Scientist: The target is cytidine deaminase from Malacoplasma, and the site is mostly loops, with a few helical residues. The binder is an antibody Fv.

Target sequence: MNTKLIFDKLMELKENAYVPYSDFYVSAIVKSNGKYYYGVNIENSSYPVTLCAERSAIAAAISSGNRSIDEVYLLTKSNGFGMPCGMCRQFMSDFMKDDDQKIYVFNKFGQYKIYTIGEILKNRFTHEDLINR

Starting design: VH: EVQLVQSGAEVKKPGESLKISCKGSGYDFTNDWDGWVRQMPGKGLEWMGIIFFHNSVTRYSPSFQGQVTISADKSISTAYLQWSSLKASDTAMYYCARRNVWPKRKDLEYYWGQGTLVTVSS VL: QSVLTQPPSVSGAPGQRVTISCTGSSSYMGDSDSVHWYQQLPGTAPKLLIYGDDDRPSGVPDRFSGSKSGTSASLAITGLQSEDEADYYCQSKPGPTFTWVFGGGTKLTVL

A model of the two together, with the target as the first chain:
């Protein structure tokens, strides 16, 4: 899929978010093994239980039998480029092992910036840190 | 027709208890929140807190935590705002608000009660 | 005083454009914090005018628009009409705790 088609799909998906606390609708698409997987944010009354759109999309990819994520595409509501939260950045890093893997962050107008997983998580908590404890 | 109808105006003395209500009709609000907003005379709006009907989970604004109790009876689509001991500074208009349940982004709507004026004077 | 700052009043003539600002710290007005706008006509309950920075509920005319950049949000009203004379409030919904806060409000006068 080209970035135009990805943006159109992100806009469609965002309508389905469950966001009673923030009214802040977010959608994500992840690419894994040549296929695309979708997610929206799902807020919970116990806020730490809230599932961000990126984690929702990764969960779909993993549940389909994949073990890595190649690219992430994120759409937030804002005019600017809303970045993943720290928890979501950490979660993604376990599945995006090359620091150069791309994260596309769209605004509501279909413009985007490209980041790498390495640059958005300067103090990433790695799988190695868990094993060495 | 979707409506939120609040209980009538109250005139109270400091130290008295009070429970005001907000009843919804024309829509099933069970899977979303009811919220309360205070407006003191000549002042702006303040969110006080919310309750979800289905599980009674509440969230209070920090300045209202411990000052009021929000509760609900989902069987009659009614939420309550309650004080154990009123102060003169509780004199205000109180509004309830709800939103439609699990709206798609383009479909979000809020509904408001008419307000309950609470007057607390010695 | 509210943690979100709005001008106390604005005014405009019929047919003109006015804007109402809402500013706060990044704790309340960050990139992930949704901003809502409310209209309160005299003697009535508030009405949701804008949600999620720039979306309108059904029935709100498109001459009302919202935007947010950095820690500043703005409500714009074009084609100003006498019935727009009201108080306008911004609201943010920050963070994992319930810290929904209104701005101090802005009285709009139509000249």
């Amino acid at each position: 899929m080209n970035t135009k088609l990805i943006f159109d799909k992100l806009m469609e998906l965002k309508e389905n978010a469950y966001v009673p606390y923030s009214d802040f609708y977010v959608s994500a698409i992840v690419k894994s093994n040549g296929k695309y997987y979708y997610g929206v944010n799902i807020e919970n009354s116990s806020y730490p239980v809230t599932l961000c759109a990126e984690r929702s999309a990764i969960a779909a990819a993993i549940s389909s039998g994949n073990r890595s994520i190649d690219e992430v595409y994120l759409l937030t509501k804002s005019n600017g480029f809303g970045m993943p939260c720290g928890m979501c950045r950490q979660f993604m890093s376990d599945f995006m092992k090359d620091d150069d893997q791309k994260i596309y962050v769209f605004n509501k107008f279909g413009q985007y910036k490209i980041y790498t997983i390495g640059e958005i998580l300067k103090n990433r908590f790695t799988h190695e840190d868990l094993i060495n404890r | 027709e979707v409506q939120l109808v609040q209980s009538g105006a109250e005139v109270k003395k400091p130290g008295e208890s009070l429970k005001i209500s907000c009843k919804g009709s024309g829509y099933d609000f069970t899977n979303d929140w009811d919220g309360w907003v205070r407006q003191m005379p000549g002042k702006g709006l303040e969110w006080m807190g919310i309750i979800f009907f289905h599980n009674s989970v509440t969230r209070y604004s920090p300045s209202f935590q411990g000052q009021v109790t929000i509760s609900a009876d989902k069987s009659i689509s009614t939420a309550y705002l309650q004080w154990s001991s009123l102060k003169a500074s509780d004199t205000a208009m109180y509004y309830c608000a709800r939103r439609n349940v699990w709206p798609k982004r383009k479909d979000l709507e809020y509904y408001w009660g008419q307000g309950t004026l609470v007057t607390v004077s010695s | 005083q509210s943690v979100l700052t709005q001008p106390p009043s604005v005014s405009g003539a019929p047919g003109q454009r006015v804007t109402i600002s809402c500013t706060g710290s990044s704790s309340y007005m960050g990139d992930s914090d949704s901003v809502h706008w409310y209209q309160q006509l005299p003697g009535t309950a508030p009405k949701l005018l804008i949600y999620g920075d720039d979306d309108r509920p059904s029935g709100v005319p498109d001459r009302f628009s919202g935007s947010k950049s950095g820690t500043s949000a703005s409500l714009a009203i074009t084609g100003l009409q006498s019935e727009d004379e009201a108080d306008y409030y911004c609201q943010s919904k920050p963070g994992p705790t319930f810290t929904w806060v209104f701005g101090g409000g802005t009285k709009l006068t139509v000249l």

How are variants judged?

Colleague: Structures and binding changes alike are computed predictions, with nothing measured at the bench. Each variant is compared with the working design, the best so far. Numbering is sequential along each chain. Binder residues are marked heavy or light, and unmarked ones belong to the target.

Scientist: What does heavy R99F + heavy W102F + light S32F + light S34Y do?

Colleague: It is predicted to impair binding. In the starting design, heavy R99 forms a salt bridge with D23, heavy W102 rests against Y18, light S32 grazes F24 and light S34 hydrogen-bonds to the S22 backbone. The variant has no reliable pose, so the lost charge is only one possible cause.

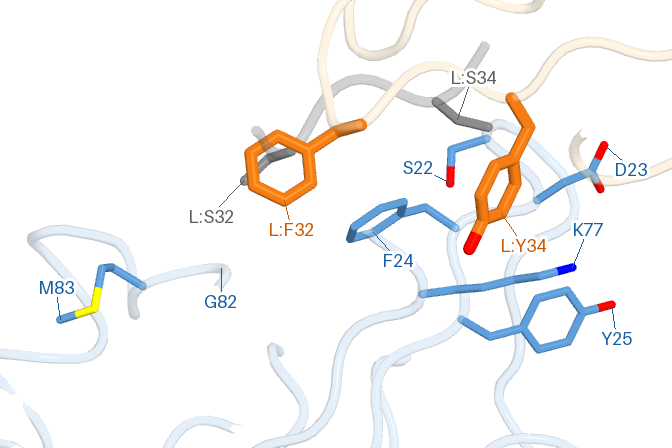
Light S34Y + light S32F near S22, D23 and F24, with old side chains gray, new ones orange and target residues blue. The close-ups each come from a single predicted structure, whose polar contacts are dashed; the text follows the consensus of the predictions, so the two can differ.

Scientist: And light K93Y alone?

Colleague: That is also predicted to impair binding. Light K93 touches S22 and pairs with D23. The variant's placement is uncertain, but tyrosine cannot offer that carboxylate a positive charge.

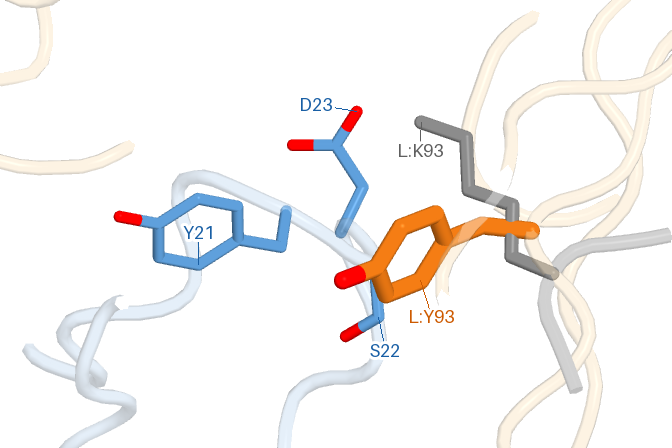
Light K93Y beside Y21, S22 and D23.

Scientist: What about heavy R99S + heavy K104E + light D31R + light D55I?

Colleague: The prediction is impaired binding. The substitutions remove the charges pairing heavy R99 with D23 and light D55 with K77, and put an acid where heavy K104 meets E15. Light D31 only brushes F24. Poorer charge matching is plausible, though no dependable pose supports it.

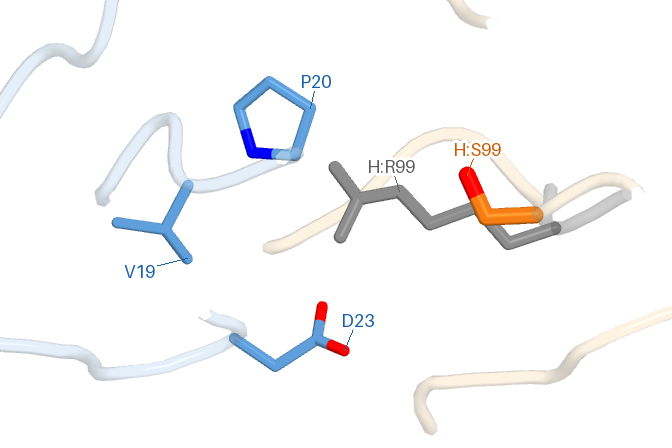
Heavy R99S, with the variant laid onto the earlier design's pose, near V19, P20 and D23.

Scientist: How does light D54Y fare?

Colleague: It is expected to impair binding. Light D54 forms salt bridges with both K77 and K108. The new contacts are unclear, but a neutral ring probably suits two lysines less well than an acid does.

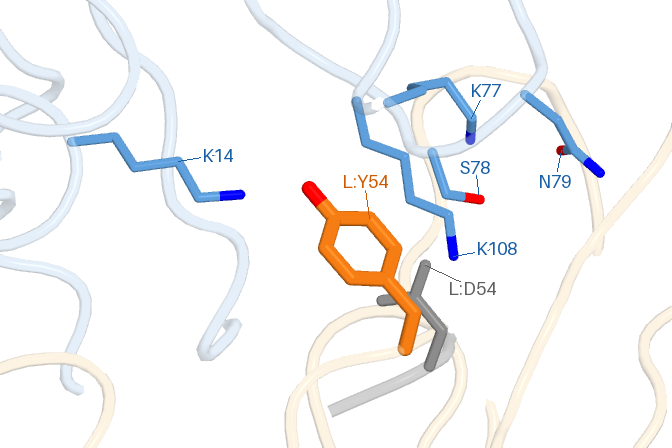
Light D54Y near K77, N79 and K108.

Scientist: And light S32R?

Colleague: This is predicted to improve binding and becomes the working design. Where serine hardly reaches F24, the longer arginine lies against it and hydrogen-bonds to the M83 backbone. The pose also shifts: heavy R99 gains a hydrogen bond to Y25, while heavy R105 loses its salt bridge with E15. The benefit may therefore not be purely local.

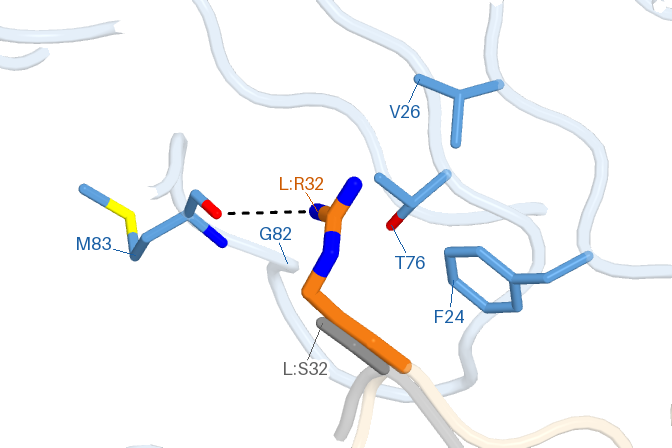
Light S32R with F24, G82 and M83.

Scientist: What happens with heavy W33Y + heavy R99F + light D54I + light F98Y?

Colleague: Together they are predicted to impair binding. Heavy W33 ordinarily contacts P20, and light F98 contacts Y21. Replacing heavy R99 and light D54 removes charged partners for D23, K77 and K108. That may be costly, but the variant cannot be placed with confidence and no substitution is isolated.

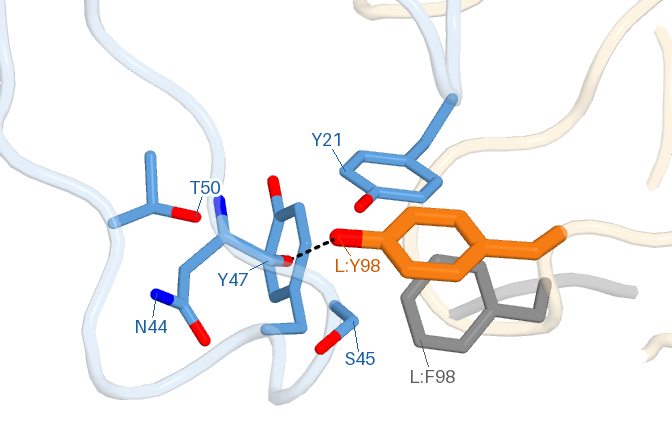
Light F98Y near Y21, Y47 and T50.

Scientist: And heavy F52K + light D31V + light R32F + light P96W?

Colleague: That combination is predicted to impair binding severely. It removes the arginine that bonds to M83, and alters heavy F52 against Y21, light P96 against Y47 and the marginal light D31. With no trustworthy pose, their shares of the loss remain unknown.

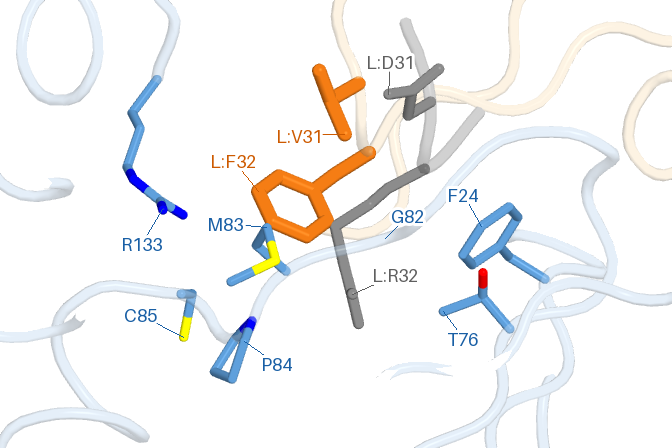
Light R32F + light D31V near F24, M83 and P84.

Scientist: What about light Y28N + light S34V + light P96S + light F98Y?

Colleague: Predicted binding improves, so all four carry forward. Light Y98 keeps the Y21 contact, adds E43 and Y47, and hydrogen-bonds to T50, which a phenylalanine side chain cannot do. Light V34 trades a bond to the D23 backbone for packing against D23 and F24. Light S96 gives up proline's Y47 contact, and light position 28 has no steady partner either way. The tyrosine is an appealing explanation, but it is not tested alone.

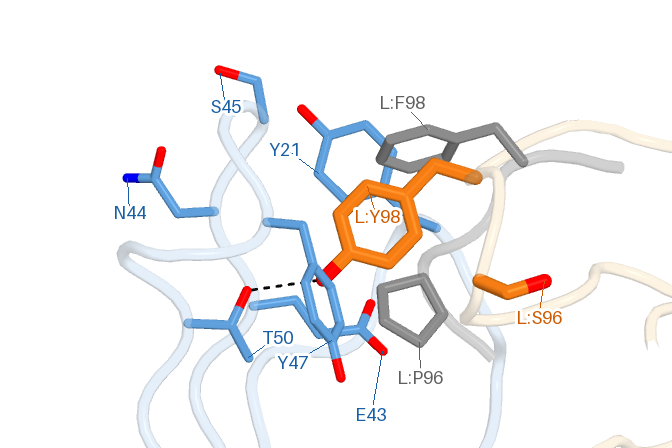
Light F98Y + light P96S with Y21, E43, Y47 and T50.

Scientist: How about heavy R105P + heavy Y110I + light K93T + light G95S?

Colleague: They are predicted to impair binding greatly. D23 loses both its hydrogen bond from heavy Y110 and its salt bridge with light K93, whereas the other two positions have little contact to lose. Leaving that acid with fewer polar partners is a likely cause.

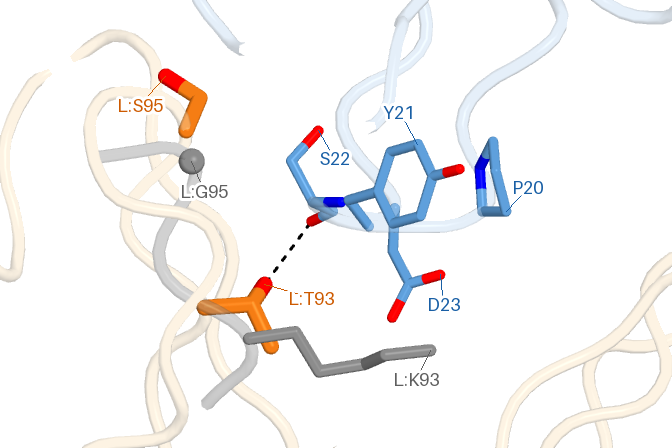
Light K93T + light G95S near Y21, S22 and D23.

Scientist: What does light K93T do by itself?

Colleague: It is predicted to impair binding, though less than the combination. Threonine hydrogen-bonds to the S22 backbone but gives up lysine's contacts with Y21 and D23. Taken with light K93Y, this suggests that the position needs its charge.

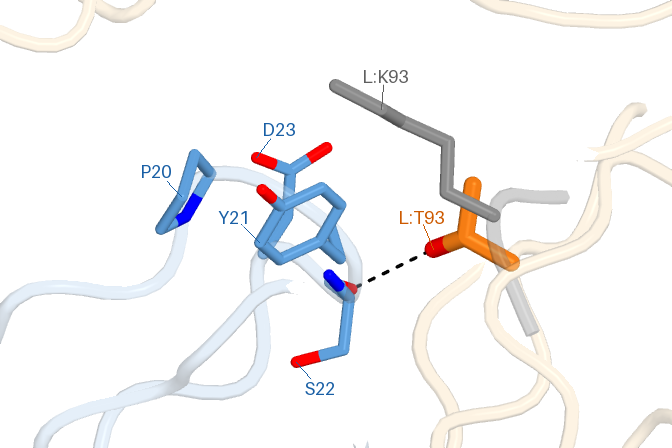
Light K93T beside P20, Y21, S22 and D23.

Scientist: And heavy R99K + heavy R105Q + heavy L108F + light P94N?

Colleague: This set is predicted to improve binding and joins the working design. Heavy K99 loses the Y25 hydrogen bond but, being positive, preserves the D23 salt bridge. Heavy F108 presses against D23, which leucine only skims. Light N94 just reaches S22, and heavy Q105 has no steady contact. Elsewhere, the heavy chain gains contacts with N16, P20 and Y25, while heavy Y110 loses its D23 bond, which therefore looks dispensable here. No single substitution can take the credit.

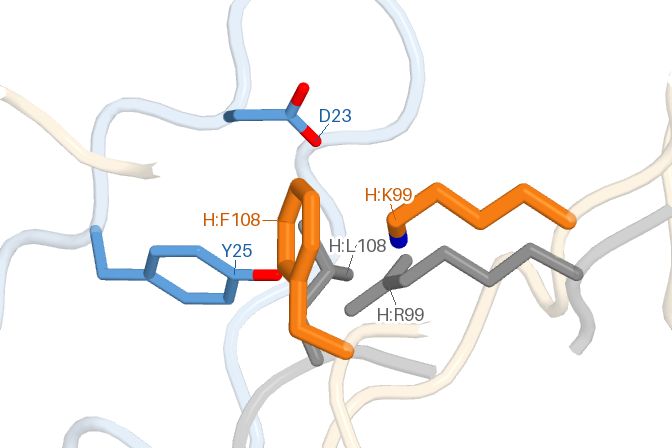
Heavy R99K + heavy L108F with D23 and Y25.

Scientist: What about heavy F52Y?

Colleague: The added hydroxyl is predicted to impair binding. Phenylalanine covers both P20 and Y21, but tyrosine keeps only Y21. Perhaps the more polar ring sits less comfortably beside the proline.

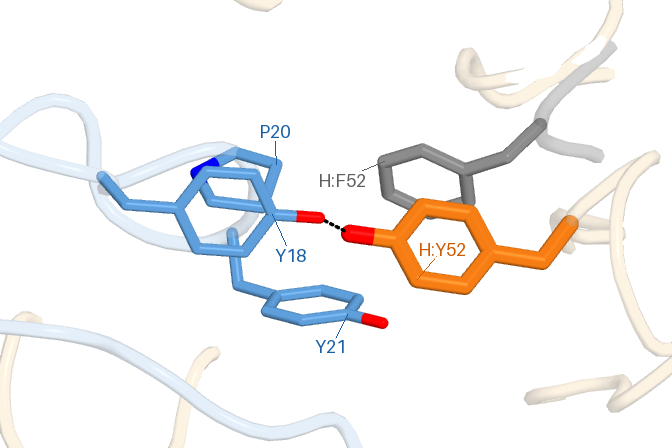
Heavy F52Y near Y18, P20 and Y21.

Scientist: And heavy P103A?

Colleague: It is predicted to improve binding and is kept. Proline's packing against Y25 gives way to a hydrogen bond from the alanine backbone. Heavy Q105 now bonds to K14 and E15 and touches Y25, although heavy K104 loses its N16 bond. Releasing proline's constraint may let the loop settle better.

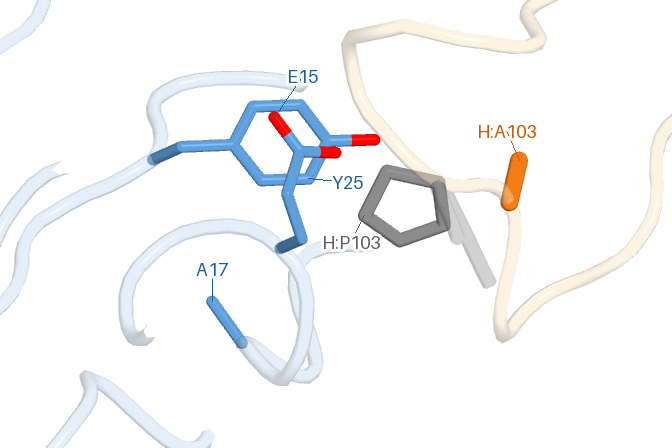
Heavy P103A with E15, A17 and Y25.

Scientist: What does light V34T do?

Colleague: Predicted binding is essentially unchanged, so valine stays. The similarly shaped threonine keeps the D23 contact and exchanges F24 packing for a hydrogen bond to the S22 backbone, apparently an even trade.

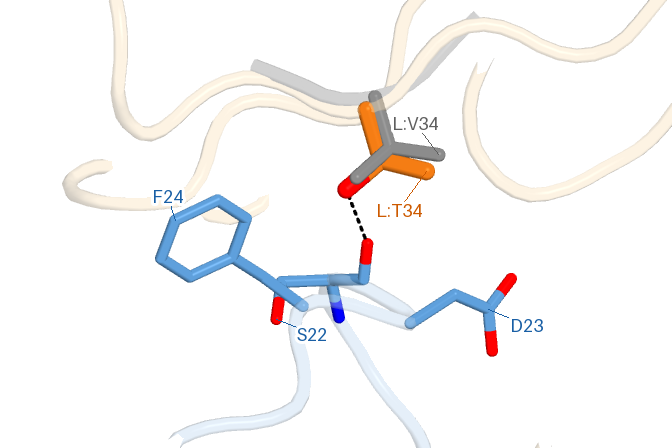
Light V34T beside S22, D23 and F24.

Scientist: And heavy W33D + heavy K99H + light K93L + light Y98M?

Colleague: These are predicted to impair binding sharply, and no convincing pose emerges. Both lysines that pair with D23 are gone, as is the tyrosine spanning Y21, Y47 and T50. Heavy W33 only grazes P20 beforehand, but an acid there could also contribute.

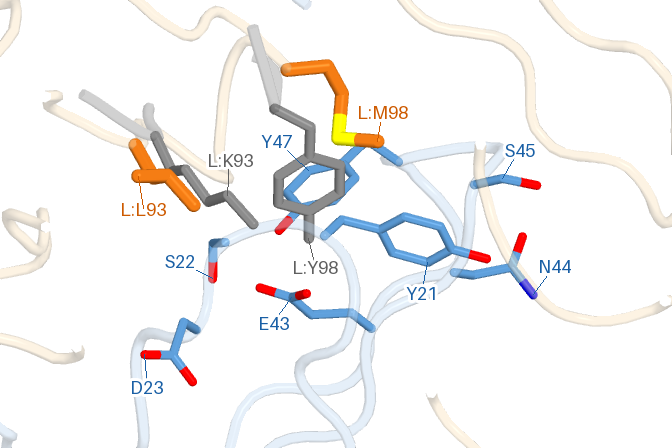
Light Y98M + light K93L near Y21, D23, E43 and Y47.

Scientist: How does light S96M fare?

Colleague: It leaves predicted binding about level, and serine is retained. Methionine makes fuller contact with Y47, but light R32 loses its M83 hydrogen bond, possibly cancelling the gain.

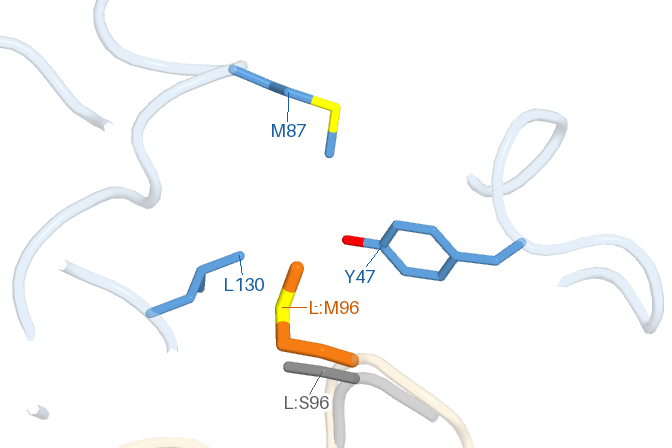
Light S96M with Y47, M87 and L130.

Scientist: Which design is best overall?

Colleague: The working design, which carries heavy R99K + heavy P103A + heavy R105Q + heavy L108F + light Y28N + light S32R + light S34V + light P94N + light P96S + light F98Y. Together these are predicted to improve binding greatly over the start.

Final design: VH: EVQLVQSGAEVKKPGESLKISCKGSGYDFTNDWDGWVRQMPGKGLEWMGIIFFHNSVTRYSPSFQGQVTISADKSISTAYLQWSSLKASDTAMYYCARKNVWAKQKDFEYYWGQGTLVTVSS VL: QSVLTQPPSVSGAPGQRVTISCTGSSSNMGDRDVVHWYQQLPGTAPKLLIYGDDDRPSGVPDRFSGSKSGTSASLAITGLQSEDEADYYCQSKNGSTYTWVFGGGTKLTVL

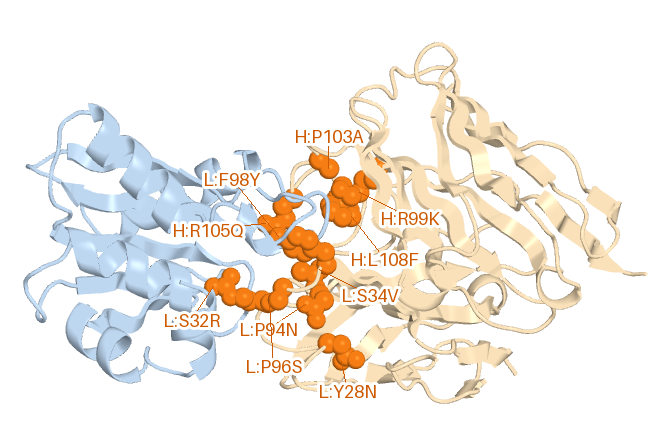
The whole final complex, with the target pale blue, the binder pale orange and side chains that differ from the start as orange spheres.

Scientist: So what does this target want from a binder?

Colleague: The predictions favor matched charges: positive side chains at heavy 99 and light 93 for D23, and an acid at light 54 for K77 and K108, supported by light D55. They also favor aromatic packing on the Y18 to Y21 stretch, supplied by heavy F52, heavy W102, light W100 and light Y98, whose hydroxyl reaches T50. Arginine at light 32 suits F24 and the M83 backbone, and alanine is preferred to proline at heavy 103. There is more latitude at light 34, which takes valine or threonine, and light 96, which takes serine or methionine. The predictions argue against adding a hydroxyl at heavy 52, and against replacing the charged partners of D23, K77 and K108 with neutral side chains.